Student: The target is [ribosomal protein bS18]-alanine N-acetyltransferase, and the site spans strands, helices and loops. The binder is a nanobody.

Target sequence: MTEADLDAVLKIEYAAFSHPWTRGIFQDALKSYECWLMFEGGQQVGHGVIQVILDEAHLLNITVKPQNQGRGLGLRLLEYLMTRARERRALECFLEVRASNGAAYRLYERYGFNEVGRRRDYYPTAGGREDALVMVCTLLD

Starting nanobody: QVQLVESGGGLVQAGGSLRLSCAASGFEYGPIVIAWYRQAPGKEREWVAAIFVYSGSLKYADSVKGRFTISRDNAKNTVYLQMNSLKPEDTAVYYCYVSTLLSYWGQGTQVTVSA

Here is the predicted structure of the unmutated complex.
């Protein structure tokens, strides 16, 4: 992913989320984190952002175009991002997920993530805030 | 408006101690990683110590283990680096780093350790 990709990335991001990442958040991520595009058949279908610091990885964003969801693309993108974390020598990967996002929670759980914590009132909503669930996956194999 | 303000640097003799502080303000999102990095002249910036918020882990570079201690005071939004048994090799600009969704760096504070 580069600066030139952000218009297309934001189109997908805004279609997928009620509280999407802003252009500014992606611009900072490009300077600081690994940012990847996913293509299927020459079409951009998603993106992901991981942070690796020392031996700990954080999955910050994983997004599949709404029209392409339910086809296993989320799992394929997750597998690639976890491969990147392993190549960067991370021993564990952490993520946060909205307590209300059952589909994402089930995806992470099926991959091998386990819930280990909760951050109260972390994410904005239309009427206030909601909790983040904290999940971890061990990358040693 | 996010601000990271380091203080506590200076000149100290080998074997001495310094405590660096980093006052953090203006964050919209909670931290994920809180760290100190340093950069000596002609060298790449290297990590020194880190607090990983999710795991609760404290981590130290091998070169500073047993001598340096990272801590935080959540009530004051302040991060500390206690540096004991300082060596000339510890001479560097020390940077405060905080990661949320966004990454933030302080301006740096000079630490000089004389023989």
């Amino acid at each position: 992913m580069t600066e030139a990709d952000l218009d297309a990335v934001l189109k997908i991001e805004y279609a997928a989320f009620s509280h999407p990442w802003t252009r500014g958040i992606f611009q900072d991520a490009l300077k600081s984190y690994e940012c990847w595009l996913m293509f299927e058949g020459g079409q951009q279908v998603g993106h992901g952002v991981i942070q690796v610091i020392l031996d700990e990885a954080h999955l910050l964003n994983i997004t599949v175009k709404p029209q392409n969801q339910g086809r296993g693309l989320g799992l394929r993108l997750l597998e690639y991002l976890m491969t990147r974390a392993r190549e960067r020598r991370a021993l564990e990967c952490f993520l946060e997920v909205r307590a209300s996002n059952g589909a994402a929670y089930r995806l992470y759980e099926r991959y091998g993530f386990n819930e280990v914590g909760r951050r109260r009132d972390y994410y904005p909503t239309a009427g206030g805030r909601e909790d983040a669930l904290v999940m971890v996956c061990t990358l040693l194999d | 408006q996010v601000q990271l303000v380091e203080s506590g640097g200076g000149l100290v003799q080998a074997g001495g101690s310094l405590r660096l502080s980093c006052a953090a303000s203006g964050f919209e999102y909670g931290p994920i990683v809180i760290a100190w990095y340093r950069q000596a002249p002609g060298k790449e910036r290297e990590w020194v110590a880190a607090i990983f918020v999710y795991s609760g882990s404290l981590k130290y570079a091998d070169s500073v283990k047993g001598r340096f201690t990272i801590s935080r005071d959540n009530a004051k939004n302040t991060v500390y680096l206690q540096m004991n048994s300082l060596k000339p090799e510890d001479t560097a600009v020390y940077y405060c780093y905080v990661s949320t969704l966004l990454s933030y760096w302080g301006q740096g504070t000079q630490v000089t350790v004389s023989a």

How are replacements judged?

Tutor: Every structure and outcome here is computed rather than measured, from an assessment of the predicted interface. Each step is compared with the parent sequence, the best design so far. Numbering runs sequentially along each chain, without an antibody scheme.

Student: The first step is Leu101Phe in CDR3. The leucine rests on target Trp21, and its backbone hydrogen-bonds to Tyr33. What happens?

Tutor: The calculation favors it, so it is kept. Phenylalanine preserves both contacts and reaches target Ile25, probably covering more of this hydrophobic patch.

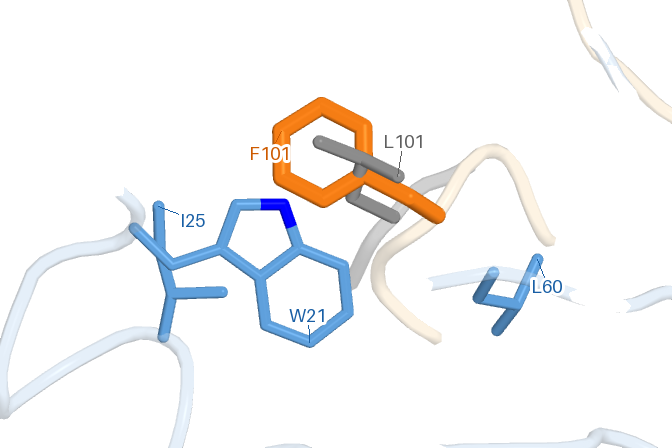
Leu101Phe beside target Trp21, Ile25 and Leu60, with the old side chain gray, the new orange and the target blue. Dashes in these pictures mark polar contacts in a single prediction; the discussion ignores those that don't recur across predictions.

Student: And Phe101Tyr + Ser103Asn? The phenylalanine lies on that patch, and the serine hydrogen-bonds to target Tyr33 through backbone and side chain.

Tutor: The pair is inferior by the score. Tyr101 leaves target Ile25 for Leu60 and Glu96, while Asn103 bonds to target Asp28, Ser32 and Tyr33. New hydrogen bonds may not repay the cost of stripping water from polar groups.

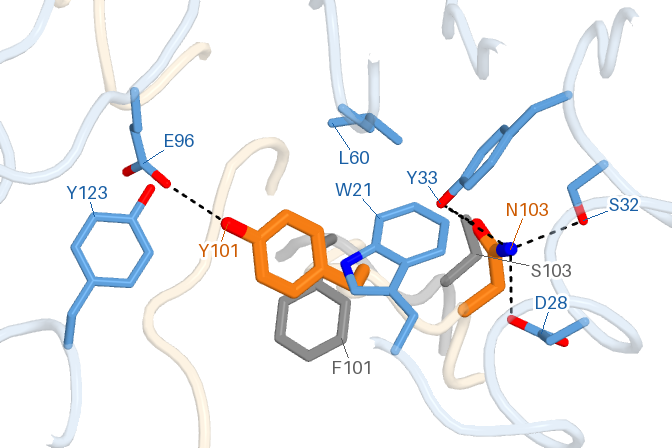
Phe101Tyr + Ser103Asn near target Trp21, Asp28, Tyr33 and Glu96.

Student: What about Lys59Asn + Tyr97Thr + Ser99Tyr? The lysine forms a salt bridge with target Asp55, the other two bond to target Gln51, and the tyrosine also touches Ile53.

Tutor: This is strongly disfavored. The salt bridge and both Gln51 bonds vanish. Tyr99 settles against target Tyr33 and Ile53, while binder positions 101 and 103 lose their bonds to Tyr33. Any of these losses could contribute.

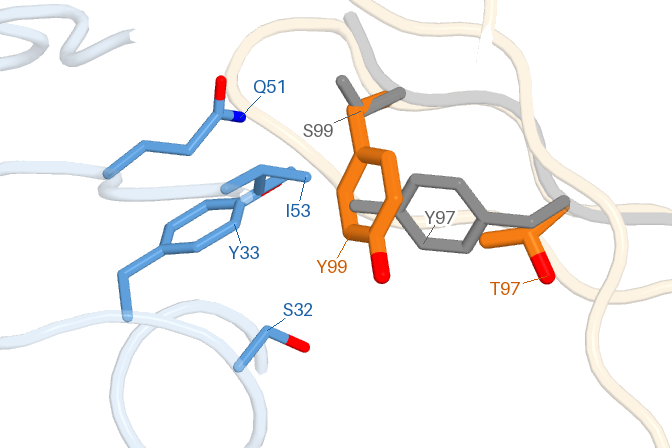
Ser99Tyr + Tyr97Thr near target Tyr33, Gln51 and Ile53.

Student: Next is Ile32Lys + Phe101Leu + Leu102Ile. On the target, the isoleucine touches His58, the phenylalanine Trp21 and Ile25, and the leucine Ile25 and Asp28.

Tutor: Superior by the score, this becomes the parent sequence. Lys32 keeps target His58 and adds a salt bridge to Glu96. Leu101 retains the phenylalanine's contacts, and Ile102 touches only target Asp28. The charge pair is a plausible cause, though it is not isolated.

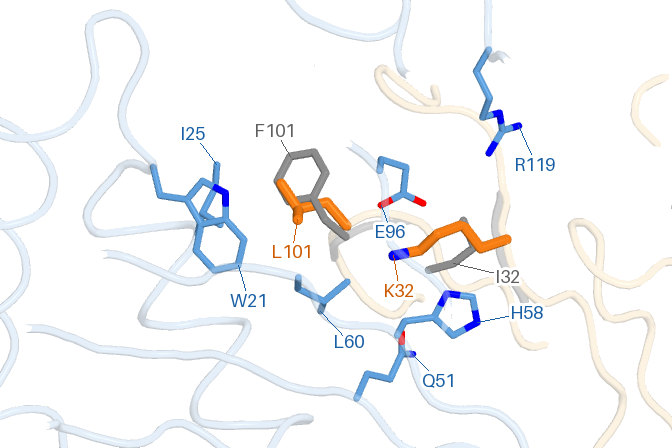
Phe101Leu + Ile32Lys near target Trp21, Ile25, His58 and Glu96.

Student: How does Pro31Thr + Tyr54Arg + Leu101Val fare? The proline's backbone bonds to target Arg119. The tyrosine, in CDR2, lies against target His58, Phe94 and Val134 and bonds to Glu96 and Arg119. The leucine covers target Trp21 and Ile25.

Tutor: It is far inferior. The prediction cannot place the nanobody reliably, so there are no contacts to explain why.

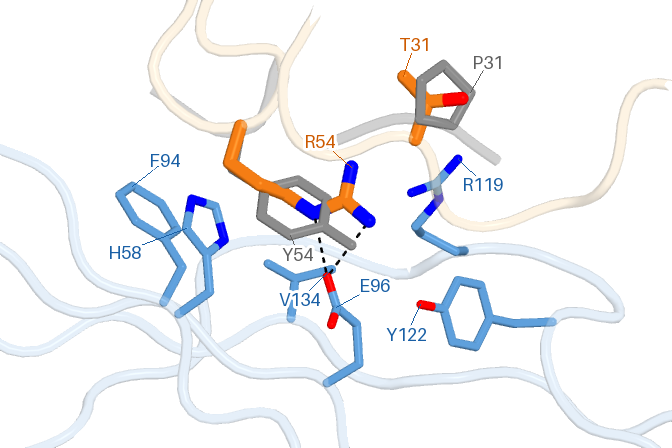
Tyr54Arg + Pro31Thr with target Phe94, Glu96 and Arg119.

Student: And Phe52Leu + Ser103Pro? The phenylalanine spans target Ile53, Leu54 and Glu56, and the serine holds target Tyr33.

Tutor: The calculation disfavors them. Leu52 reaches only target Glu56, and Pro103 touches target Ser32 and Tyr33 without hydrogen bonds. Proline has neither a hydroxyl nor a backbone NH, so lost bonding and reduced hydrophobic cover may both matter.

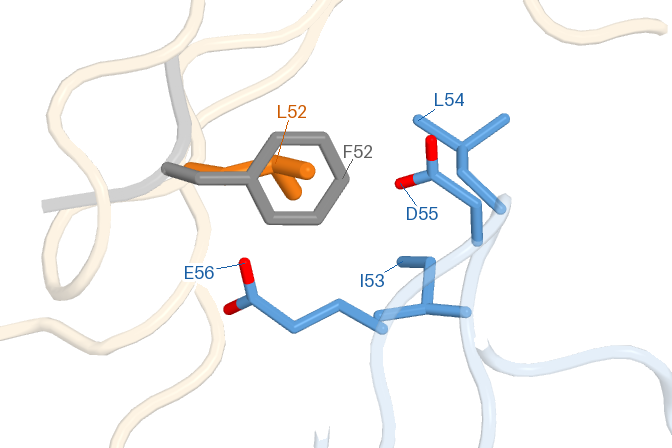
Phe52Leu beside target Ile53, Leu54 and Glu56.

Student: What of Glu28Trp + Tyr97Ile + Ser103Leu? The glutamate grazes target Arg129, the tyrosine meets target Gln51 and Ile53, and the serine bonds to target Tyr33.

Tutor: The result is inferior to the parent sequence. The nanobody shifts: Trp28 finds no lasting partner, Ile97 just brushes target Tyr33, and Leu103 lies on target Tyr33 and Leu60. The missing hydrogen bonds may have helped position CDR3.

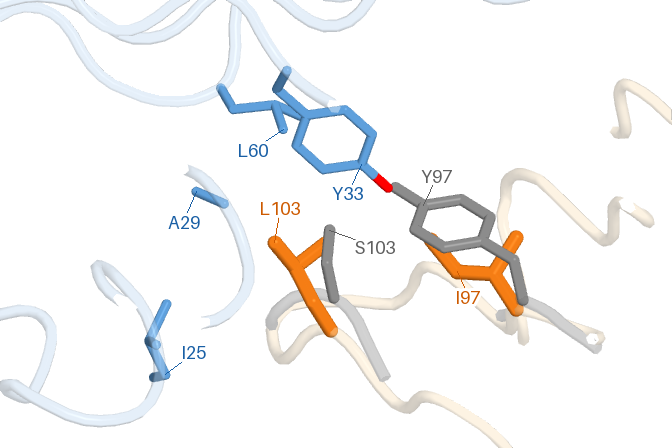
Ser103Leu + Tyr97Ile near target Tyr33 and Leu60, with the old binder laid onto the new pose.

Student: Then comes Ile34Met + Ala50Ile. The isoleucine has no consistent target contact, and the alanine only just reaches target Leu54.

Tutor: This step is favored, and both replacements carry forward. Ile50 presses against target Leu54, as binder Lys59 now does again, while Met34 stays off the interface. Filling space beside that leucine is the likelier explanation, but an indirect effect of methionine remains possible.

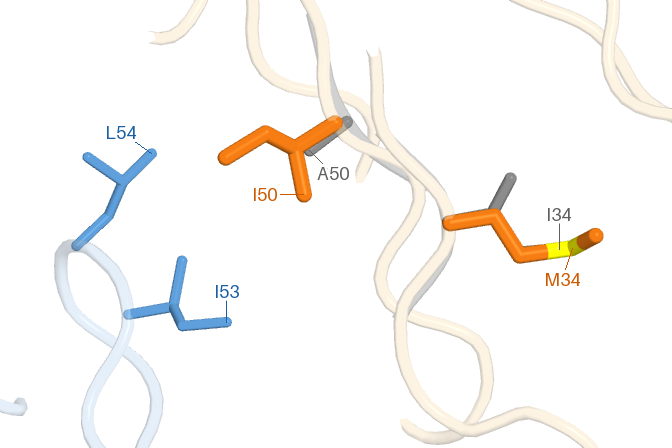
Ala50Ile + Ile34Met with target Ile53 and Leu54.

Student: What does Gly30Arg do? The glycine's backbone bonds to target Arg119.

Tutor: The score is essentially level, so the parent sequence stays. Arg30 keeps that bond and adds one to the backbone of target Arg120. Its positive charge sits near target Arg119, however, and binder Lys32 loses its salt bridge, so the effects may cancel.

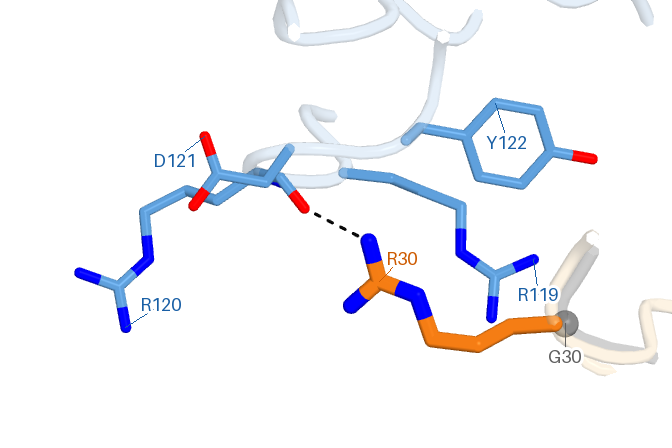
Gly30Arg beside target Arg119 and Arg120.

Student: And Pro31Ser + Leu101Met? The proline bonds to target Arg119, and the leucine contacts target Trp21, Ile25 and Tyr33.

Tutor: The pair is neither favored nor disfavored, and is not kept. The same contacts persist, presumably because the hydrogen bonds use the backbone and methionine is similarly hydrophobic.

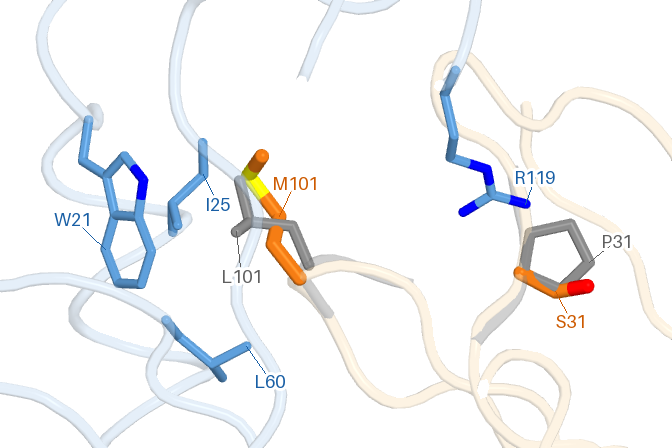
Leu101Met + Pro31Ser near target Trp21, Ile25 and Arg119.

Student: How about Tyr54Leu? The ring sits among target Phe94, Glu96, Arg119 and Val134, with hydrogen bonds to the two charged residues.

Tutor: It roughly ties, and tyrosine stays. Leucine touches the same residues without those bonds, while binder Lys32 gains one to target Tyr122. This suggests that packing matters more here than the hydroxyl.

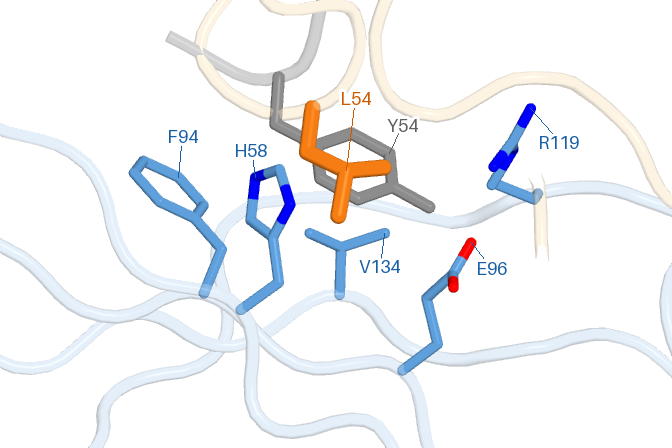
Tyr54Leu among target Phe94, Glu96, Arg119 and Val134.

Student: And Val33Ile, where the valine leans on target Ile53?

Tutor: The calculation has no real preference, so valine remains. Isoleucine meets the same partner, and its extra carbon apparently adds little.

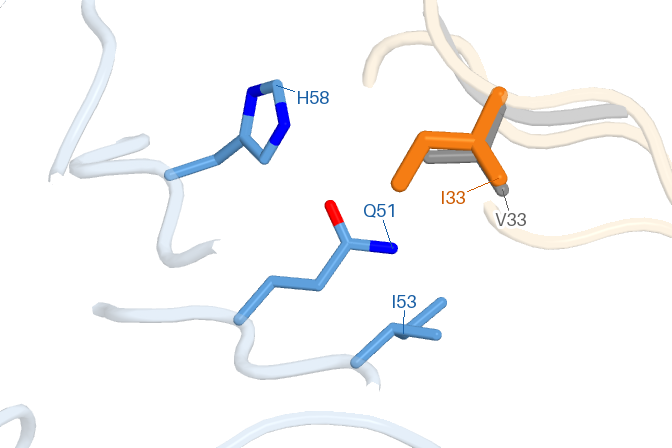
Val33Ile near target Gln51, Ile53 and His58.

Student: What about Tyr54Trp + Ile102Tyr + Ser103Val? The tyrosine occupies the patch around target Phe94, the isoleucine touches target Asp28, and the serine bonds to target Tyr33.

Tutor: The calculation heavily disfavors this step. Trp54 adds target His58 and Leu95, and Tyr102 adds target Gly24 and Ile25. But Val103 trades the Tyr33 bonds for a backbone bond to target Asp28, and CDR1 loses its backbone bonds to target Arg119. The added bulk may unseat that loop, though no single replacement can be blamed.

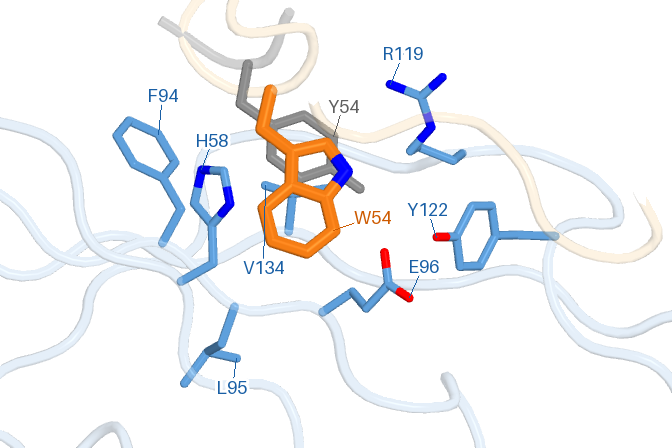
Tyr54Trp among target His58, Phe94, Leu95, Glu96 and Arg119.

Student: And Tyr29Phe + Pro31Leu? The tyrosine rests on target Tyr122 and Pro124, and the proline bonds to target Arg119.

Tutor: The score barely moves, and the parent sequence stands. Phe29 switches to target Ile25, perhaps exchanging one hydrophobic contact for another, while Leu31 keeps the backbone bond.

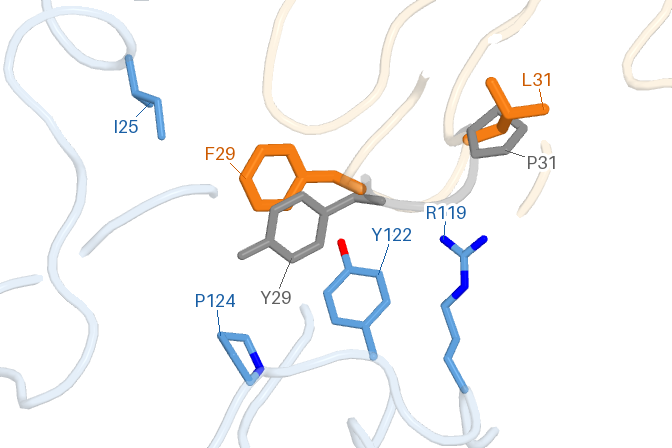
Tyr29Phe + Pro31Leu with target Ile25, Arg119, Tyr122 and Pro124.

Student: What happens with Tyr29Phe + Tyr54Arg? The first tyrosine touches target Tyr122 and Pro124, the second target Phe94, Glu96, Arg119 and Val134.

Tutor: This is far inferior by the score. Phe29 keeps its partners. Arg54 forms a salt bridge with target Glu96 but lies near the positive Arg119, which loses its bonds to the CDR1 backbone. Since Phe29 is tolerated in the previous step, repulsion from the new arginine is the likelier cause.

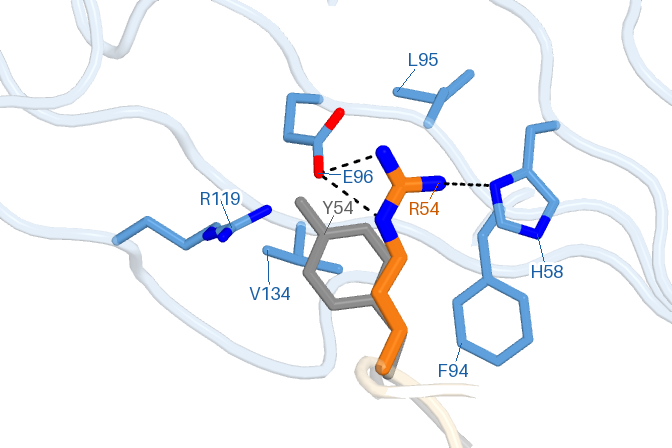
Tyr54Arg among target Phe94, Glu96, Arg119 and Val134.

Student: Which design is best overall?

Tutor: The one carrying Ile32Lys + Ile34Met + Ala50Ile + Leu102Ile. It is far superior to the start by the score, and its interface is predicted with confidence.

Final nanobody: QVQLVESGGGLVQAGGSLRLSCAASGFEYGPKVMAWYRQAPGKEREWVAIIFVYSGSLKYADSVKGRFTISRDNAKNTVYLQMNSLKPEDTAVYYCYVSTLISYWGQGTQVTVSA

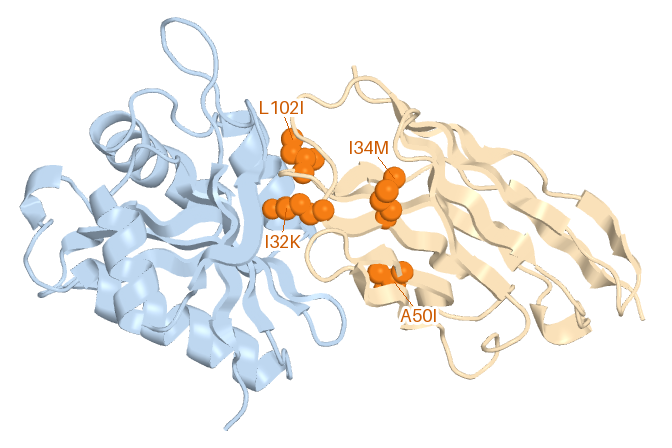
The final complex, with the target pale blue, the binder pale orange and side chains that differ from the start as orange spheres.

Student: So what does this target want from a binder?

Tutor: The predictions favor hydrophobic cover over target Ile53 and Leu54, supplied by binder Val33, Trp47, Ile50 and Phe52, and a nonpolar residue such as leucine, methionine or phenylalanine at 101 against target Trp21 and Ile25. Binder position 54 suits an uncharged side chain, tyrosine or leucine.

The favored design also pairs lysines at 32 and 59 with target Glu96 and Asp55. Its hydrogen bonds run from Tyr97 and Ser99 to target Gln51, from Ser103 to target Tyr33, and from the CDR1 backbone to target Arg119, with some freedom of side chain at binder positions 30 and 31.

The predictions argue against arginine at 54 and against replacing binder Tyr97 or Ser103, although all that evidence comes from combined replacements. Added contacts are no guarantee of a superior score, especially when existing hydrogen bonds are lost.